User: The target is a bacterial nucleotidyltransferase domain-containing protein: MRIGLGEKRRRELETELARSLEAIVALGAEKVILFGSLATGNVGKASDIDLIIVKETDKRFLDRADEFYLALDPTKAMDILVYTPQEFEAMQATSSFVRRAVREGRVLYEARPKG
The starting minibinder is: NKNYEEIKNKNIKEVIDELEKILGKEFLKEIEELLKKLMKNDDMFFKFYKKVQREKIEYYKKKKEEGKKKAVKEFKKKLEELIKETNKELDALQ

Folding the sequences together gives this model.
Amino acid sequence: MRIGLGEKRRRELETELARSLEAIVALGAEKVILFGSLATGNVGKASDIDLIIVKETDKRFLDRADEFYLALDPTKAMDILVYTPQEFEAMQATSSFVRRAVREGRVLYEARPKG
Amino acid sequence: NKNYEEIKNKNIKEVIDELEKILGKEFLKEIEELLKKLMKNDDMFFKFYKKVQREKIEYYKKKKEEGKKKAVKEFKKKLEELIKETNKELDALQ
């Protein structure tokens, strides 16, 4: 059968992710976490790039991903959740979703603390 | 945790306000029961939410490029498909 469709998809997503990371960091991301199937290696033909971005912002949650999508010009399925640093710390303590994403995910970028 | 529930309620309100803005109050009746179920399932809530974010962005791009009428029609179609898909996944968890 079509052995390798997941492998082809994985390479496509990894290529898109590598190209995207520079722009994400340039937009002021303090931390970028890859999670979901690409992070765990269970990539199928319908898999997406799933990212948590930690960034200080006054925008409402629904609107925070807009600048990233616009800068990245989405050519592959990419889903982005953006938390402020305070929200991210709180969510790790209280959300099973966020805890699992962090546990199973890969930190792709983390800014050095100032000072 | 009350702080977590307040964050989710705020996120839900943002979705409701945006859907009403784009699709009108009548559409909210189609999603009300689903949103209540999603409050109880963290993974499904964020899975649904990130897809709404994506579709919102695509709506504004299509509105600019092809006009409001076409953008609303496509957005409504995508949201109805997402609601159906999400309900099917929730039912499978029983």
Where do they meet?

Expert: Binder helices 1 and 3 cover a largely hydrophobic patch formed by the target's Phe61, Leu62, Leu81, Met91 and Phe97. Charged target residues surround it, including Asp50, Arg60, Asp63, Asp66 and Arg100. All structures and binding effects here come from computation, not measurement. Each variant is compared with the baseline, the best design up to that point.

User: What happens with the binder mutations aspartate 42 to histidine and arginine 54 to phenylalanine?

Expert: Predicted affinity falls sharply. In helix 3, Asp42 hydrogen-bonds to the target's Ser95 and touches Phe97, while Arg54 only grazes target Asp79 and its neighbours. The variant has no reliable placement, so its contacts cannot be read, and either mutation could be responsible.

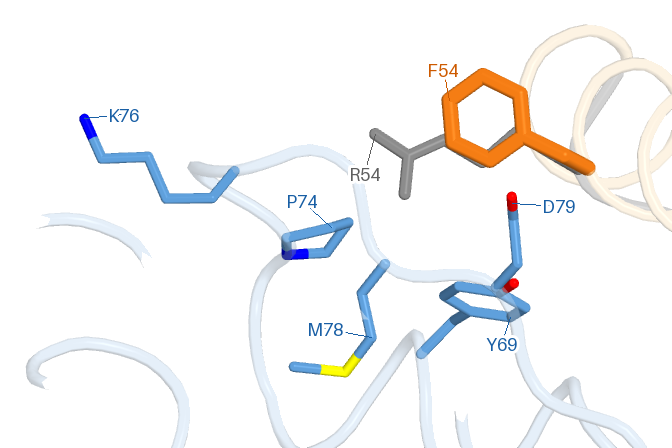
Arginine 54 to phenylalanine, overlaid on the baseline pose near target Tyr69, Met78 and Asp79, with the old side chain gray, the new one orange and target residues blue. Only one of the repeated predictions is pictured each time, with dashes for its possible hydrogen bonds; the description keeps to bonds found in a majority of the models.

User: And glutamate 26 to aspartate with valine 52 to threonine?

Expert: This variant is predicted to bind worse. Loop position 26 stays clear of the target with either residue. Val52 in helix 3 brushes the target's Leu62, and Thr52 loses that contact, although binder Lys56 gains a hydrogen bond to Leu62's backbone. A polar group may suit this spot poorly, but these small changes leave the cause unclear.

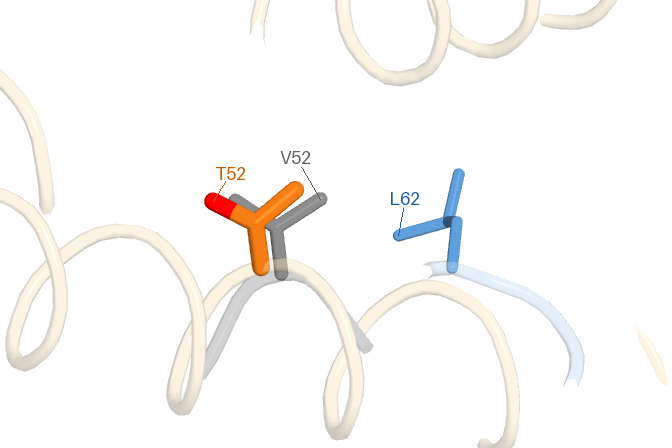
Valine 52 to threonine beside target Leu62.

User: What about tyrosine 4 to phenylalanine with glutamate 14 to lysine?

Expert: The pair is expected to reduce affinity greatly, and no dependable pose emerges. In helix 1, Tyr4 rests against target Met91, Thr94 and Ser95, while Glu14 lies by Arg60 and hydrogen-bonds to the backbone of Phe61 and Leu62. Lysine cannot accept those bonds and brings positive charge near Arg60, a plausible cause, though losing the tyrosine hydroxyl may contribute.

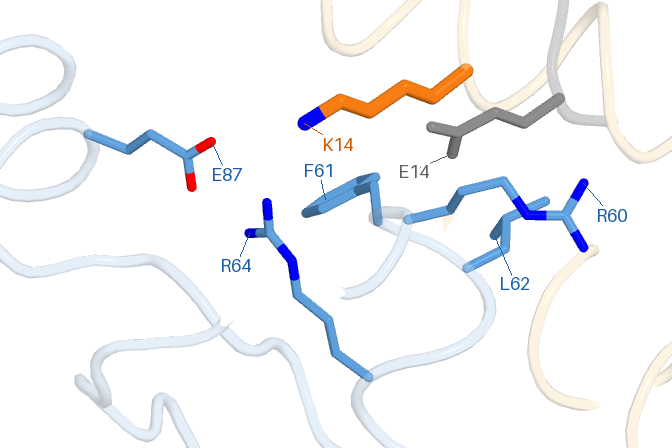
Glutamate 14 to lysine near target Arg60, Phe61 and Leu62.

User: How does glutamate 14 to glutamine fare alone?

Expert: Predicted affinity is essentially unchanged, so the baseline stays. Gln14 keeps the contact with target Arg60 and the hydrogen bond to Phe61's backbone, but lets go of Leu62. The negative charge appears dispensable when an amide can still accept a hydrogen bond.

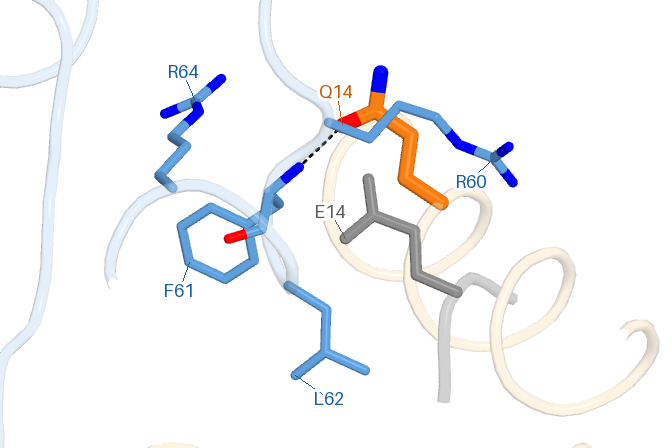
Glutamate 14 to glutamine beside target Arg60, Phe61 and Leu62.

User: What do tyrosine 49 to asparagine and glutamine 53 to arginine do?

Expert: They give a variant predicted to bind far worse, with no trustworthy pose. In helix 3, Tyr49 covers target Phe61 and Leu62 and hydrogen-bonds to Leu62's backbone; Gln53 touches Leu62 and bonds to Ile80's backbone. Removing the ring and adding a bulky charge could each disrupt this hydrophobic centre.

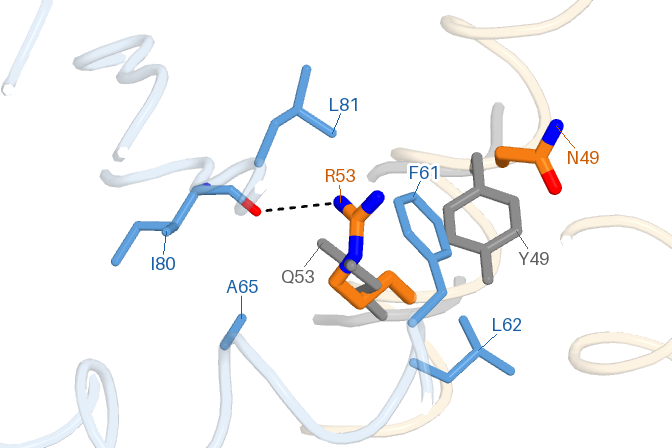
Tyrosine 49 to asparagine and glutamine 53 to arginine near target Phe61, Leu62 and Ile80.

User: And asparagine 11 to leucine with glutamate 18 to tryptophan?

Expert: The variant is predicted to bind about as well, and is not kept. In helix 1, Leu11 touches target Phe61 as Asn11 does. Trp18 retains Glu18's contact with Leu62 but gives up the salt bridge to Arg60. New contacts with Phe61 from binder Ile7, Lys10 and Tyr49 may offset that loss.

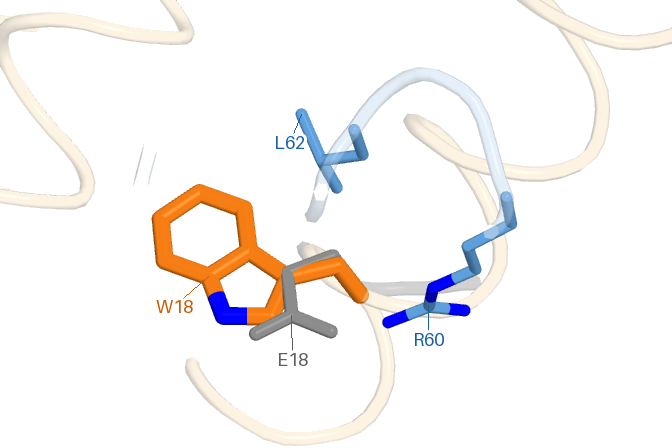
Glutamate 18 to tryptophan beside target Arg60 and Leu62.

User: What follows from glutamate 14 to tyrosine with glutamate 58 to serine?

Expert: Predicted affinity drops steeply, and the binder's position becomes uncertain. Glu58 in helix 3 has no lasting target contact, so suspicion falls on position 14, where a ring may be too bulky to bond to the target backbone as glutamate does. The pair cannot confirm this.

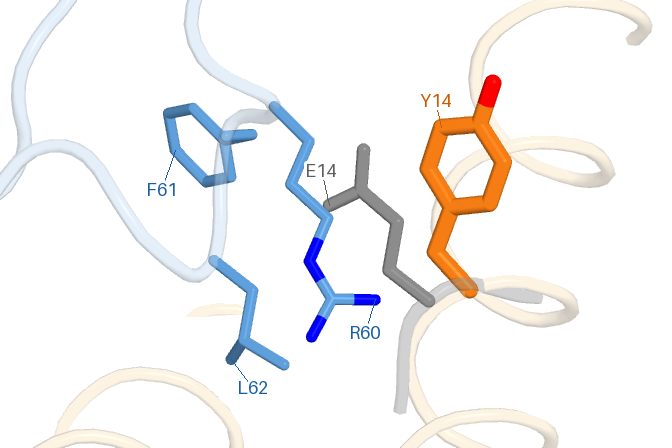
Glutamate 14 to tyrosine, overlaid on the baseline pose near target Arg60, Phe61 and Leu62.

User: What about tyrosine 4 to asparagine with glutamate 14 to leucine?

Expert: This combination is predicted to bind much worse, without a settled pose. Asparagine offers less surface than Tyr4 to target Met91 and Thr94, and leucine's side chain cannot make Glu14's hydrogen bonds. Position 14 seems to prefer a glutamate-sized acceptor, although lysine, tyrosine and leucine each come with a second mutation.

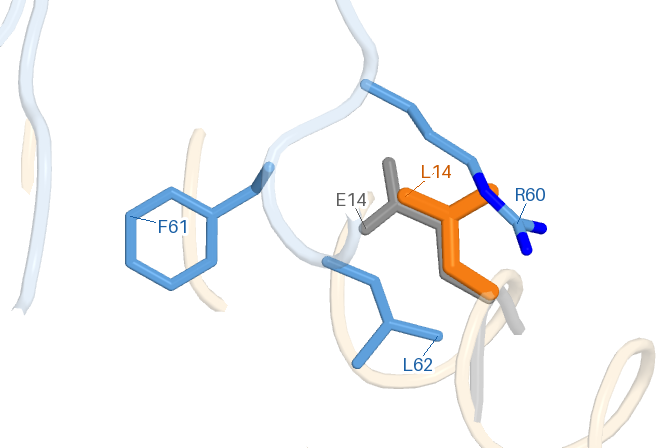
Glutamate 14 to leucine, overlaid on the baseline pose near target Arg60, Phe61 and Leu62.

User: And glutamate 18 to aspartate?

Expert: Predicted affinity rises, and this variant becomes the baseline. Asp18 keeps the salt bridge to target Arg60 and now rests against that residue instead of Leu62, despite approaching the like-charged Asp63. Binder Phe45 and Tyr49 gain contacts with target Phe61, while Glu14 and Phe46 lose some. The shorter acid may let the helices seat more comfortably.

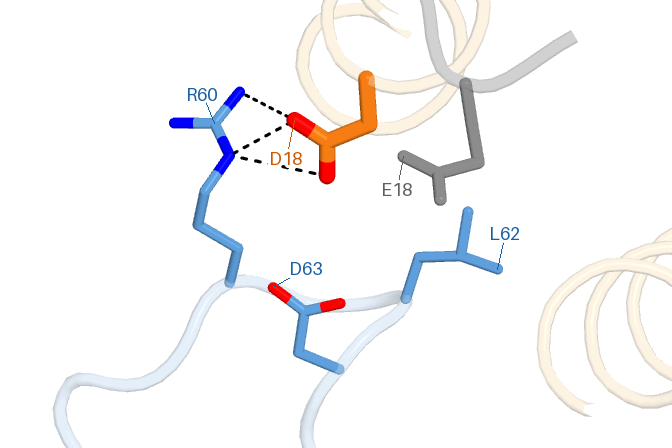
Glutamate 18 to aspartate near target Arg60, Leu62 and Asp63.

User: What does lysine 56 to arginine do?

Expert: It is expected to reduce affinity substantially. Like Lys56, Arg56 in helix 3 touches target Leu62 and forms salt bridges with Asp63 and Asp66, and it adds a hydrogen bond to Leu62's backbone. These local contacts do not explain the drop. Elsewhere, binder Asp42 loses its bond to target Ser95 and Asp18 fits less closely against Arg60, hinting at a wider disturbance.

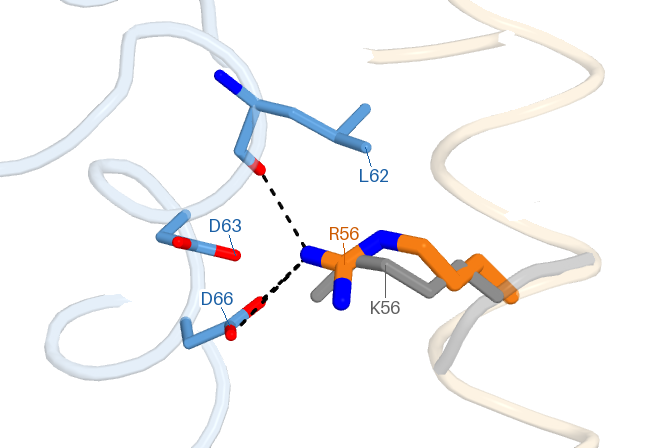
Lysine 56 to arginine beside target Leu62, Asp63 and Asp66.

User: How about isoleucine 7 to methionine?

Expert: The variant is predicted to bind far worse. Ile7 in helix 1 meets target Glu87 and Met91, whereas Met7 trades Glu87 for Tyr83. Binder Asp42 again loses its bond to target Ser95. The longer, unbranched side chain may nudge the binder out of its preferred fit.

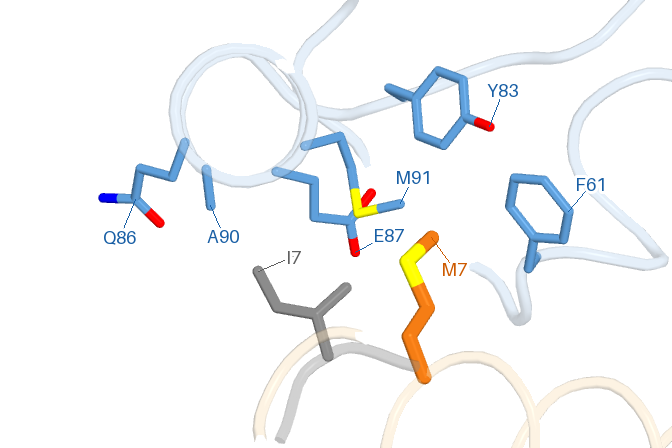
Isoleucine 7 to methionine among target Tyr83, Glu87 and Met91.

User: And lysine 10 to leucine together with lysine 56 to arginine?

Expert: Predicted affinity falls a long way, with no credible pose. Leucine removes the positive charge that Lys10 in helix 1 holds near target Arg64, but that does not rescue Arg56, whose salt bridges cannot be assessed here. Since Arg56 alone already causes a large predicted loss, little can be concluded about Leu10.

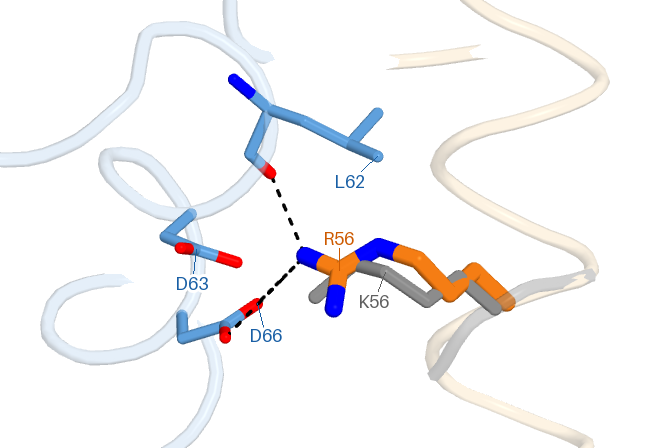
Lysine 56 to arginine near target Leu62, Asp63 and Asp66.

User: What about valine 15 to glutamine with phenylalanine 46 to valine?

Expert: These mutations are expected to reduce affinity greatly. Phe46 in helix 3 contacts target Leu81 and Phe97, but Val46 reaches only Phe97. Val15 in helix 1 skims target Phe61 and Leu62, whereas Gln15 grazes Leu70 as the binder shifts. Both remove hydrophobic surface from the central patch, which probably loosens the fit.

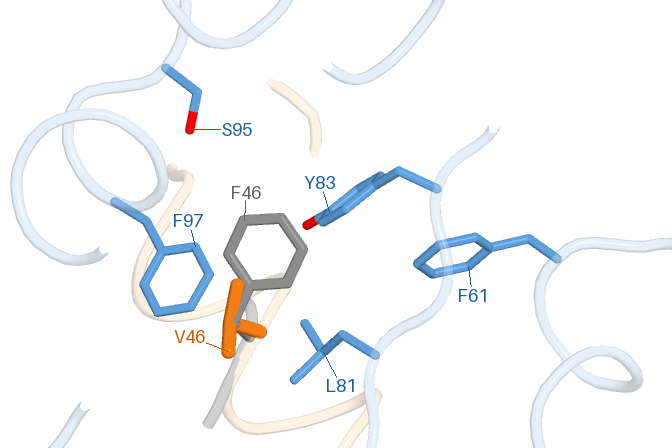
Phenylalanine 46 to valine near target Leu81 and Phe97.

User: And glutamate 14 to glutamine with phenylalanine 46 to tyrosine?

Expert: This variant is predicted to bind better and takes over as the baseline. Tyr46 keeps target Leu81 and Phe97, reaches Phe35 and hydrogen-bonds to Asp50, pairing its hydroxyl with an acid beside the hydrophobic patch. Gln14 preserves Glu14's contacts, and binder Asn11 gains a hydrogen bond to target Glu87. Tyr46 is the likelier contributor, since Gln14 alone is neutral in the starting design, but it is not tested separately.

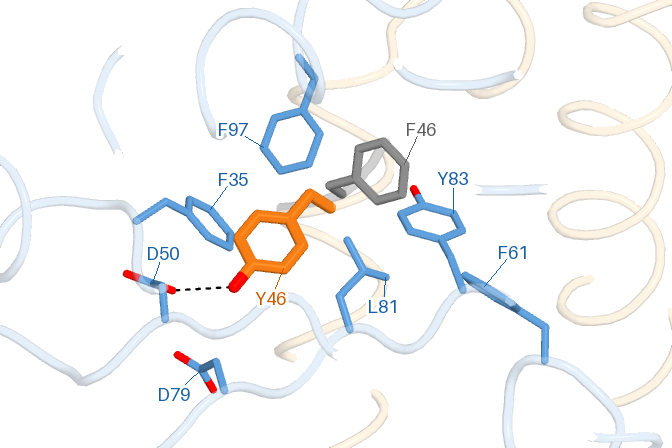
Phenylalanine 46 to tyrosine among target Phe35, Asp50, Leu81 and Phe97.

User: What happens with tyrosine 4 to proline and asparagine 11 to isoleucine?

Expert: Predicted affinity falls markedly, and the pose moves. Tyr4 now lies against target Ala90, Ala93 and Thr94, of which Pro4 keeps only Thr94. Ile11 still touches target Phe61 but cannot make Asn11's hydrogen bond to Glu87. Binder Tyr46 also loses target Phe35. This pair alone cannot show which mutation matters.

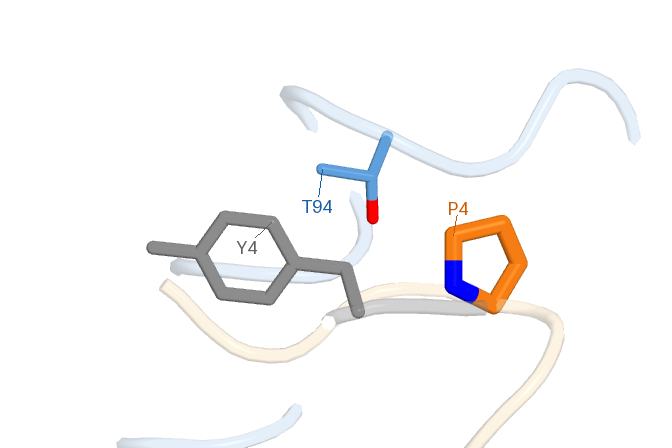
Tyrosine 4 to proline by target Thr94, with the old binder overlaid on the new pose.

User: And tyrosine 4 to proline with glutamate 20 to leucine?

Expert: The pair is expected to enhance affinity and becomes the baseline. Pro4 retains target Ala90, Ala93 and Thr94, and binder Lys8 gains Thr94. Position 20 in helix 1 makes no stable target contact before or after. Proline often suits the start of a helix, though neither mutation can take sole credit. Its fit here points to Ile11 as the previous variant's likelier problem.

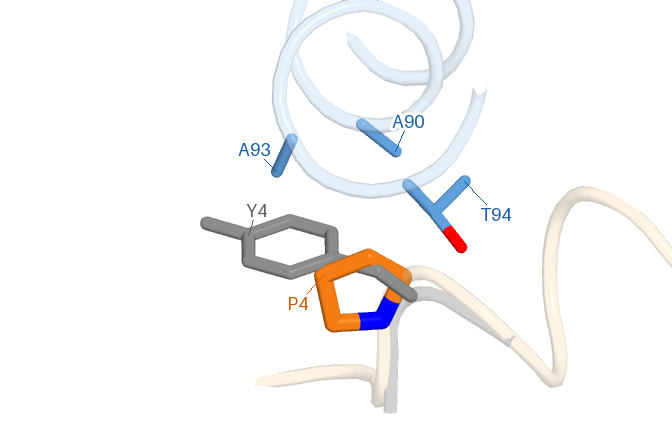
Tyrosine 4 to proline against target Ala90, Ala93 and Thr94.

User: What does isoleucine 7 to valine do?

Expert: Predicted affinity holds roughly level, so the baseline stands. Val7 keeps Ile7's contacts with target Glu87 and Ala90 and loses Gln86. A compact, branched side chain seems sufficient here.

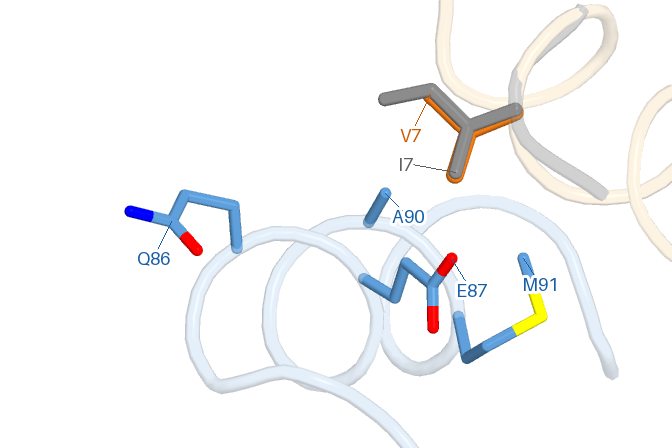
Isoleucine 7 to valine near target Gln86, Glu87 and Ala90.

User: Which design comes out best overall?

Expert: The one carrying tyrosine 4 to proline, glutamate 14 to glutamine, glutamate 18 to aspartate, glutamate 20 to leucine and phenylalanine 46 to tyrosine. It is predicted to bind far better than the start, with a confidently modelled interface.
Its sequence is: NKNPEEIKNKNIKQVIDDLLKILGKEFLKEIEELLKKLMKNDDMFYKFYKKVQREKIEYYKKKKEEGKKKAVKEFKKKLEELIKETNKELDALQ

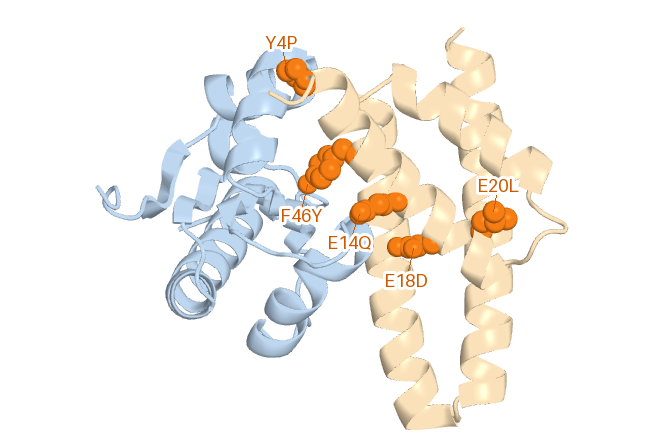
The final complex, with the target pale blue, the binder pale orange and side chains that differ from the start as orange spheres.

User: So what does this target want from a binder?

Expert: The predictions favor hydrophobic cover over target Phe61, Leu62, Leu81 and Phe97, supplied by binder Val15, Phe45, Tyr46, Tyr49 and Val52, with Tyr46 also bonding to target Asp50. Around that centre they favor well-sized polar partners: binder Gln14 or Glu14 for the target's Phe61 backbone, Asp18 for Arg60, Lys56 for Asp63 and Asp66, Asn11 for Glu87, and Asp42 for Ser95. Near target Ala90, proline fits binder position 4, and isoleucine or valine fits position 7.

The clearest things to avoid are methionine at binder position 7 and arginine at 56, each predicted to weaken binding greatly on its own. Paired mutations also argue, less firmly, against shrinking the aromatics at 46 and 49, making 15 or 52 polar, placing isoleucine at 11, or putting lysine, tyrosine or leucine at 14.